A nanobody against a Ktedonobacterales thioredoxin

A tryptophan sits in a loop just ahead of the Cys-Pro-Pro-Cys motif of this target, a thioredoxin from Ktedonobacterales. Near it lie an acidic stretch, a short helix and another loop. All structures and outcomes described here are unverified predictions from a model, not measurements.

Target sequence: MITVTDQDFAEQVLHSSLPVIVDFTASWCPPCRALAPVFEKLSRAYVGKLRFVRMDTDENFETPVQVGIQGMPTLVLFANGQPVGRLVGPHPTRLQSGIDRLMAQISNVRV

Starting nanobody sequence: DVQLVESGGGLVQPGGSLRLSCAASESLSSMGSLAWYRQGPGEQRELVAVIHSDGRTNYADSVKGRFTISRDNAKNMVYLLMSNLRPEDTAVYYCNRLFGRPWGQGTQVTVSS

The two are predicted to dock like this:
Amino acid sequence: MITVTDQDFAEQVLHSSLPVIVDFTASWCPPCRALAPVFEKLSRAYVGKLRFVRMDTDENFETPVQVGIQGMPTLVLFANGQPVGRLVGPHPTRLQSGIDRLMAQISNVRV
Amino acid sequence: DVQLVESGGGLVQPGGSLRLSCAASESLSSMGSLAWYRQGPGEQRELVAVIHSDGRTNYADSVKGRFTISRDNAKNMVYLLMSNLRPEDTAVYYCNRLFGRPWGQGTQVTVSS
């Protein structure tokens, strides 16, 4: 699982051939730290179907602002260069089901 | 868990200056990036200025060159120096961790002749 920056976000997330879920996070954020190990474990379960990446909001300013992050952690699913949906402050035990709901929305929003 | 208390707002004439203060209940060195936000009448809250833990700063285009964010780690204070104030700067100003919650009471700034 990789960390993305303002400089490579378009290449790694918007231009990705797979859907990408981005964990907008910060080291000071206790709910973010609680979510991180579950997010990492799930990344291995979705190999080939969904890319899991993280972005540090203390080190990257422009992308979180343009995405409209207003609280942490926030997970945003991107597909075909577009945000599909987001999870704001998801509980770790419900993270997988939240991600699966977002994944289902990819097929529902296609023309 | 962390409290940030804003102060220093008031009524000021266009072109004037004002310094806002934000007192933190914990050490600033443990809080990551810190920010000032504002919410004008009938508007959404917007990000105004950020100071990162390494000292880098970012500003909204609307305030760039007029506002300066700073921090004093010894006093656990964050400041916003506002100069060349305009009527459109009228808002409640809030201090918080970048993208943090919850919000404090804020401090009102009114720019009016």

Residues are numbered sequentially along each chain, not by an antibody scheme. Every change was made to the nanobody, on the best design so far.

The first variant changed Val50 to Ile in CDR2 and Phe99 to Val in CDR3. The starting design had no reliable placement on the target, so neither old residue had known contacts. Of the two designs, the start was the better predicted binder. The variant could not be placed either, leaving the loss unexplained.

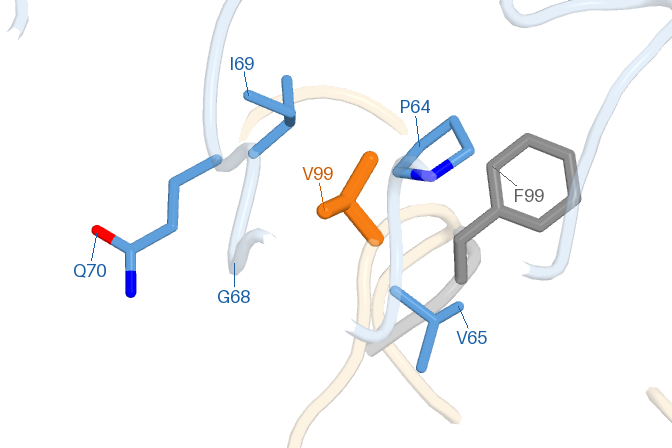
Phe99 to Val near target Pro64, Val65, Ile69 and Gln70, with the old binder overlaid on the new pose, the old side chain gray, the new one orange and target residues blue. Only one of the repeated predictions is pictured each time, with dashes for its possible hydrogen bonds; the description keeps to bonds found in a majority of the models.

Next, Met31 in CDR1, also without known contacts, was changed to Asp. Predicted binding was about equal to that of the start. The pose remained uncertain, and the change was not kept.

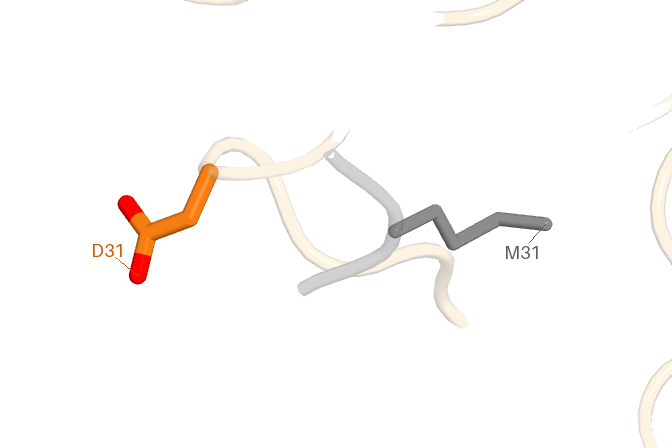
Met31 to Asp, with the old binder overlaid on the new pose and no target residue close enough to draw.

Ser33 to Ala in CDR1 was paired with His52 to Ala in CDR2, again at positions with no established partners. All told, this variant was predicted to bind more strongly. A credible pose appeared, with the backbone of Ala33 hydrogen bonded to target Asp58 and Ala52 resting against target Phe61. Smaller side chains may have let the loops approach more closely, though neither change can be credited alone. Both were carried forward.

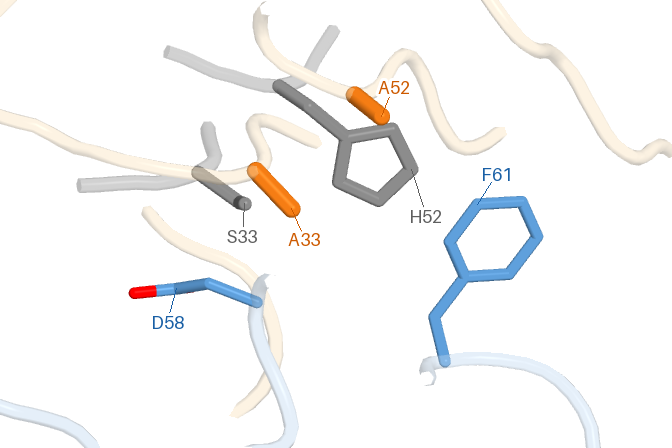
Ser33 to Ala and His52 to Ala, with target Asp58 and Phe61.

In that pose, Arg97 of CDR3 lay against target Trp28, and it was changed to Ile. Against the best design so far, modelled binding was judged worse. The variant had no dependable pose. Arginine can lay its long chain and flat, charged tip over an aromatic ring, which a short, branched isoleucine probably could not imitate.

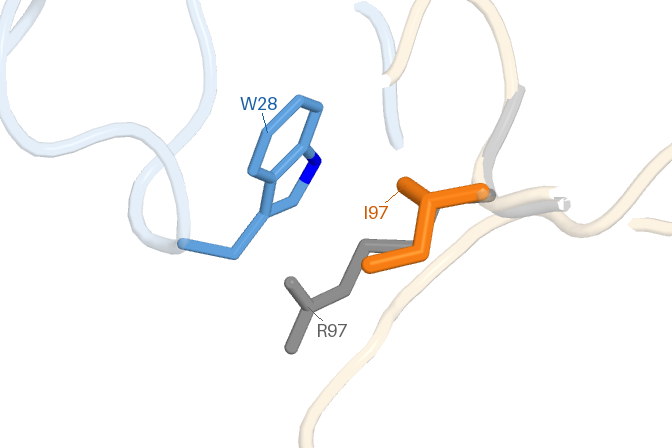
Arg97 to Ile, with target Trp28.

Arg56 to His in CDR2 came with Leu98 to Met in CDR3. Both old residues touched target Phe61, and Arg56 also hydrogen bonded to the backbone of target Glu59. The best design so far was by far the better predicted binder of the two. The variant's placement became uncertain, perhaps because two contacts around the same ring were disturbed at once, but their effects could not be separated.

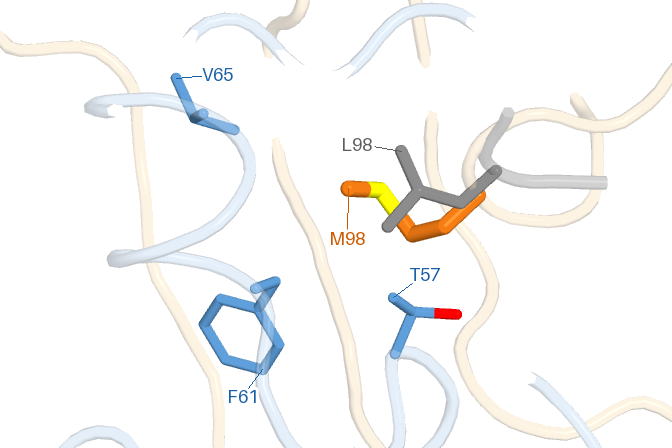
Leu98 to Met, with target Thr57, Phe61 and Val65.

Val50, another neighbor of target Phe61, was changed to Asp. Predicted binding fell below that of the best design so far. The nanobody adopted a different pose, in which Asp50 hydrogen bonded to target His15. Burying a carboxylate against a phenyl ring is costly, which probably disfavored the earlier arrangement.

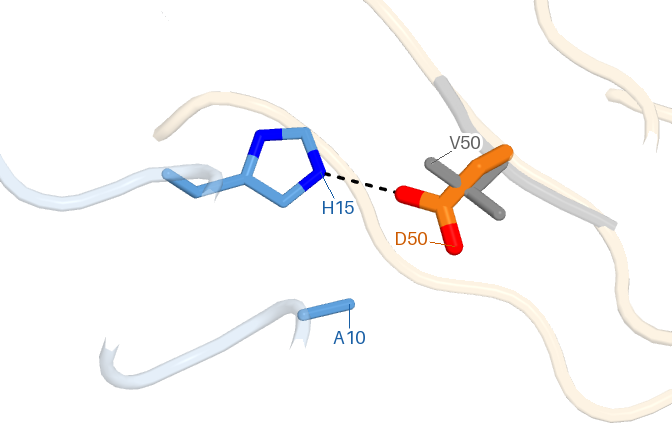
Val50 to Asp, with target Ala10 and His15 and the old binder overlaid on the new pose.

Ala33, whose backbone bonded to target Asp58, was changed to Arg. Overall, the variant was expected to bind much more weakly. No reliable pose remained. Although a positive charge might seem suited to this acidic stretch, a close backbone contact likely left little room for so long a side chain.

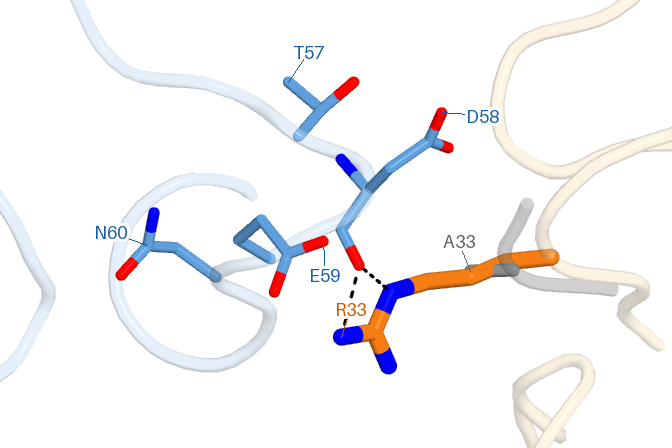
Ala33 to Arg, with target Thr57, Asp58, Glu59 and Asn60.

Phe99 to Leu and Arg101 to Leu were made together in CDR3. Phe99 nestled among target Thr57, Pro64, Val65, Ile69, Gln70 and Met72, while Arg101 only grazed Gln70. In the comparison, predicted binding came out far worse. The model could no longer settle on a placement. Leucine may have underfilled the largely nonpolar hollow that held the ring, although the Arg101 change could also have contributed.

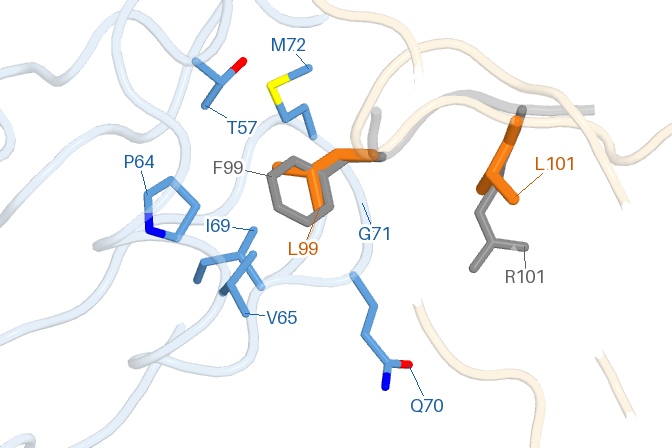
Phe99 to Leu and Arg101 to Leu, with target Thr57, Pro64, Val65, Ile69, Gln70 and Met72.

Val50 to Ile was then combined with Arg56 to Lys. Both old side chains touched target Phe61, and Arg56 had its bond to the backbone of target Glu59. Between this variant and the best design so far, the prediction favored the latter. Both new residues still touched Phe61, but Lys56 lacked the hydrogen bond. That loss or crowding by the larger Ile50 could account for the result.

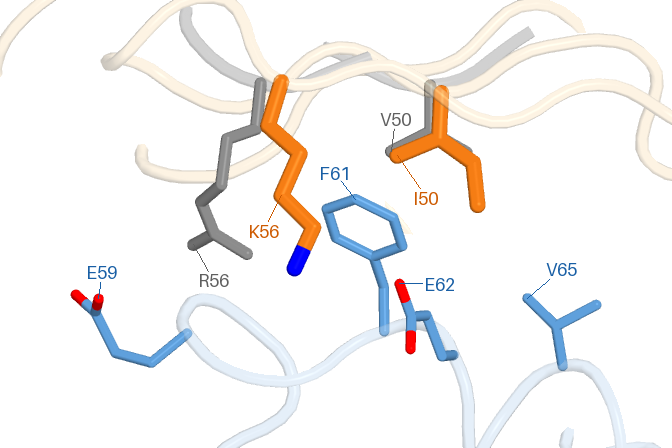
Val50 to Ile and Arg56 to Lys, with target Glu59, Phe61, Glu62 and Val65.

Another variant changed Ala33 to Trp, at the backbone contact with target Asp58. Its computed binding was far below that of the best design so far. Once again the pose became unreliable. Since a charged and an aromatic replacement fared alike, bulk was the likely problem.

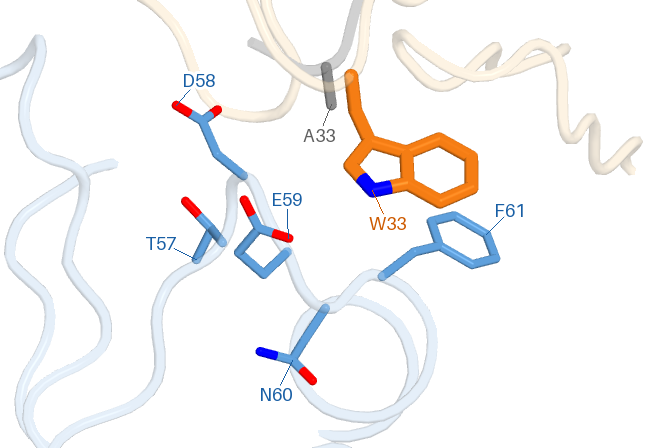
Ala33 to Trp, with target Thr57, Asp58, Glu59, Asn60 and Phe61.

The nanobody's Asn58, in CDR2, lay against target Phe61 and was changed to Asp. On balance, the variant was predicted to bind more weakly. The new aspartate still touched Phe61, but the nanobody's Phe99 lost contact with target Val65. With size nearly unchanged, the likely cause was a negative charge beside a nonpolar ring and near target Glu62.

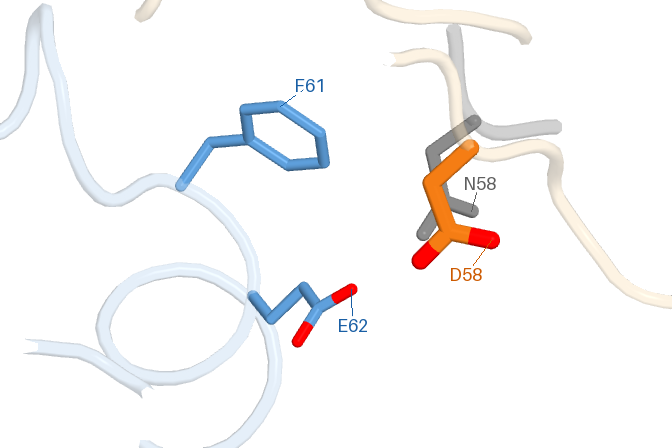
Nanobody Asn58 to Asp, with target Phe61 and Glu62.

Arg97, the partner of target Trp28, was changed to Leu. Set against the best design so far, its modelled binding was judged worse. As with isoleucine, no trustworthy pose emerged, suggesting that a hydrophobic side chain was not enough beside this tryptophan.

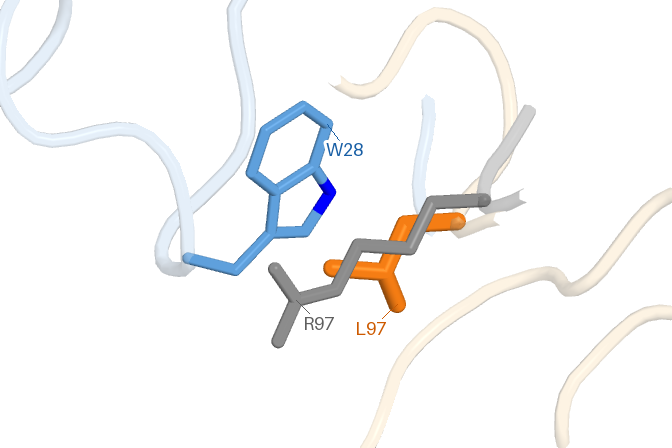
Arg97 to Leu, with target Trp28.

The nanobody's Asn58, beside target Phe61, was next changed to Trp. Of the two designs, the variant was the better predicted binder. Trp58 covered both Phe61 and Val65 of the target, and the nanobody's Arg101 gained a hydrogen bond to the backbone of target Gln70. The broad indole probably buried more of the helix's nonpolar face than asparagine or aspartate could. This change was kept.

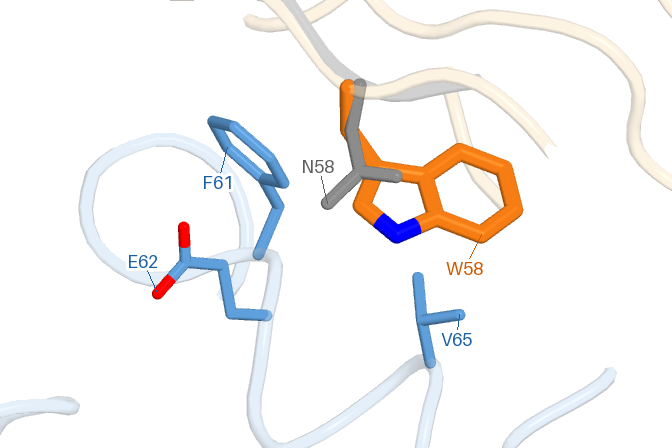
Nanobody Asn58 to Trp, with target Phe61, Glu62 and Val65.

Ser53 in CDR2, which had no consistent contact with the target, was changed to Arg. Predicted binding rose above that of the best design so far. Arg53 formed a salt bridge with target Glu59, Arg56 traded its bond to the Glu59 backbone for a salt bridge with target Glu62, and Ala33 gained a backbone-to-backbone hydrogen bond with target Asp58. Arg101 lost its bond to target Gln70. Pairing with both glutamates likely seated the loops better on the acidic stretch, and Arg53 was carried forward.

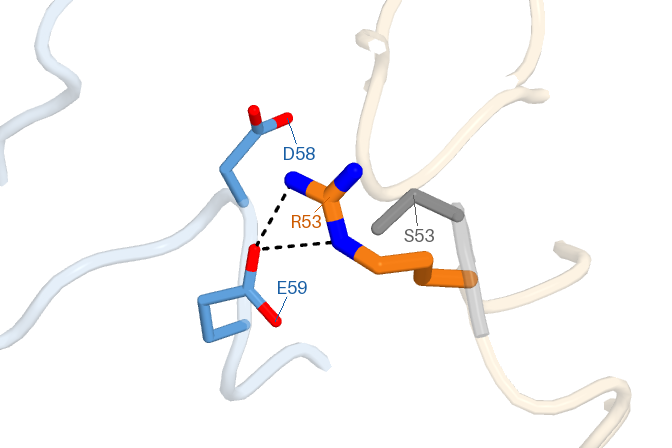
Ser53 to Arg, with target Asp58 and Glu59.

Arg97, still against target Trp28, was changed to Glu. All told, this variant was expected to bind far more weakly. Glu97 still touched Trp28, but Ala33 lost its packing and backbone-to-backbone bond with target Asp58, and Arg56 slipped from target Glu62 back to the Glu59 backbone. Repulsion from the acidic stretch may have shifted the nanobody. All three replacements at position 97 removed a positive charge, which plausibly mattered alongside shape.

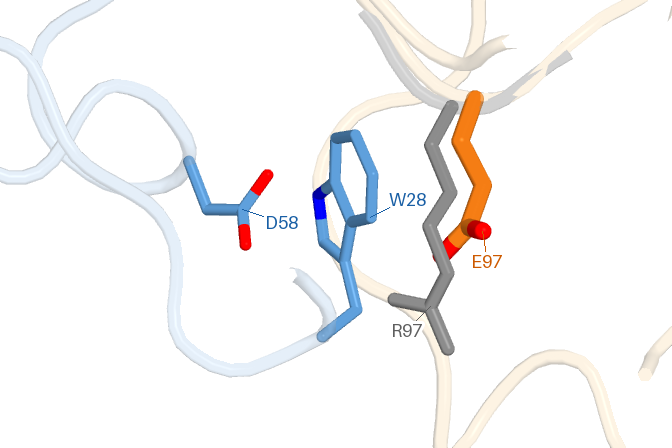
Arg97 to Glu, with target Trp28 and Asp58.

Arg53, salt bridged to target Glu59, was changed to Tyr. Compared with the best design so far, predicted binding was judged worse. Tyr53 merely leaned on Glu59. Ala33 lost its backbone-to-backbone bond with target Asp58, and Arg56 again exchanged target Glu62 for the Glu59 backbone. The benefit of arginine therefore seemed to come from charge pairing more than from size.

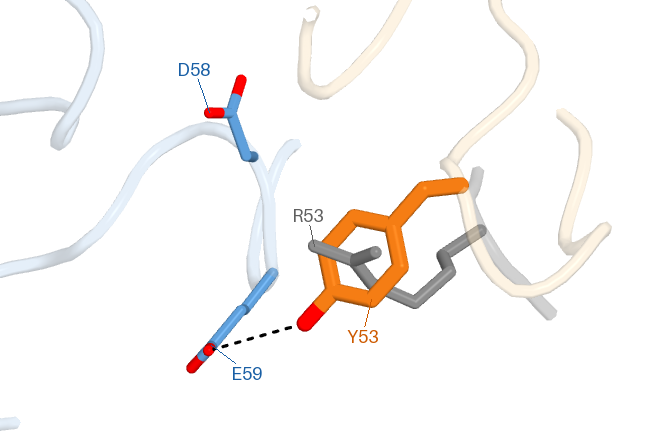
Arg53 to Tyr, with target Asp58 and Glu59.

The best design overall carried Ser33 to Ala, His52 to Ala, Ser53 to Arg and Asn58 to Trp. It was predicted to bind far better than the start, and its interface was modelled with confidence.

Final nanobody sequence: DVQLVESGGGLVQPGGSLRLSCAASESLSSMGALAWYRQGPGEQRELVAVIARDGRTWYADSVKGRFTISRDNAKNMVYLLMSNLRPEDTAVYYCNRLFGRPWGQGTQVTVSS

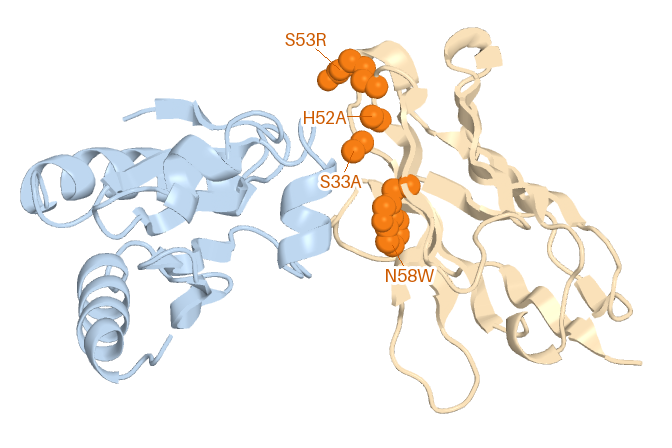
The final complex, with the target pale blue, the nanobody pale orange and side chains that differ from the start as orange spheres.

On this target, the predictions favor a nonpolar cover for the short helix. The nanobody's Val50, Ala52, Arg56, Trp58 and Leu98 surrounded target Phe61, while Trp58 and framework Leu47 met target Val65. Phe99 filled the hollow running from target Thr57 and Pro64 to Met72, and its ring appears worth keeping, though it was never changed alone.

Around that core, the predictions favor arginines at nanobody positions 53, 56 and 97, facing target Glu59, Glu62 and Trp28 respectively. They also favor a small residue at position 33, where the backbones of Gly32 and Ala33 hydrogen bonded to target Asp58. They argue against bulk at position 33, acidic side chains at 50, 58 or 97, and trading the arginines at 53 or 97 for uncharged residues.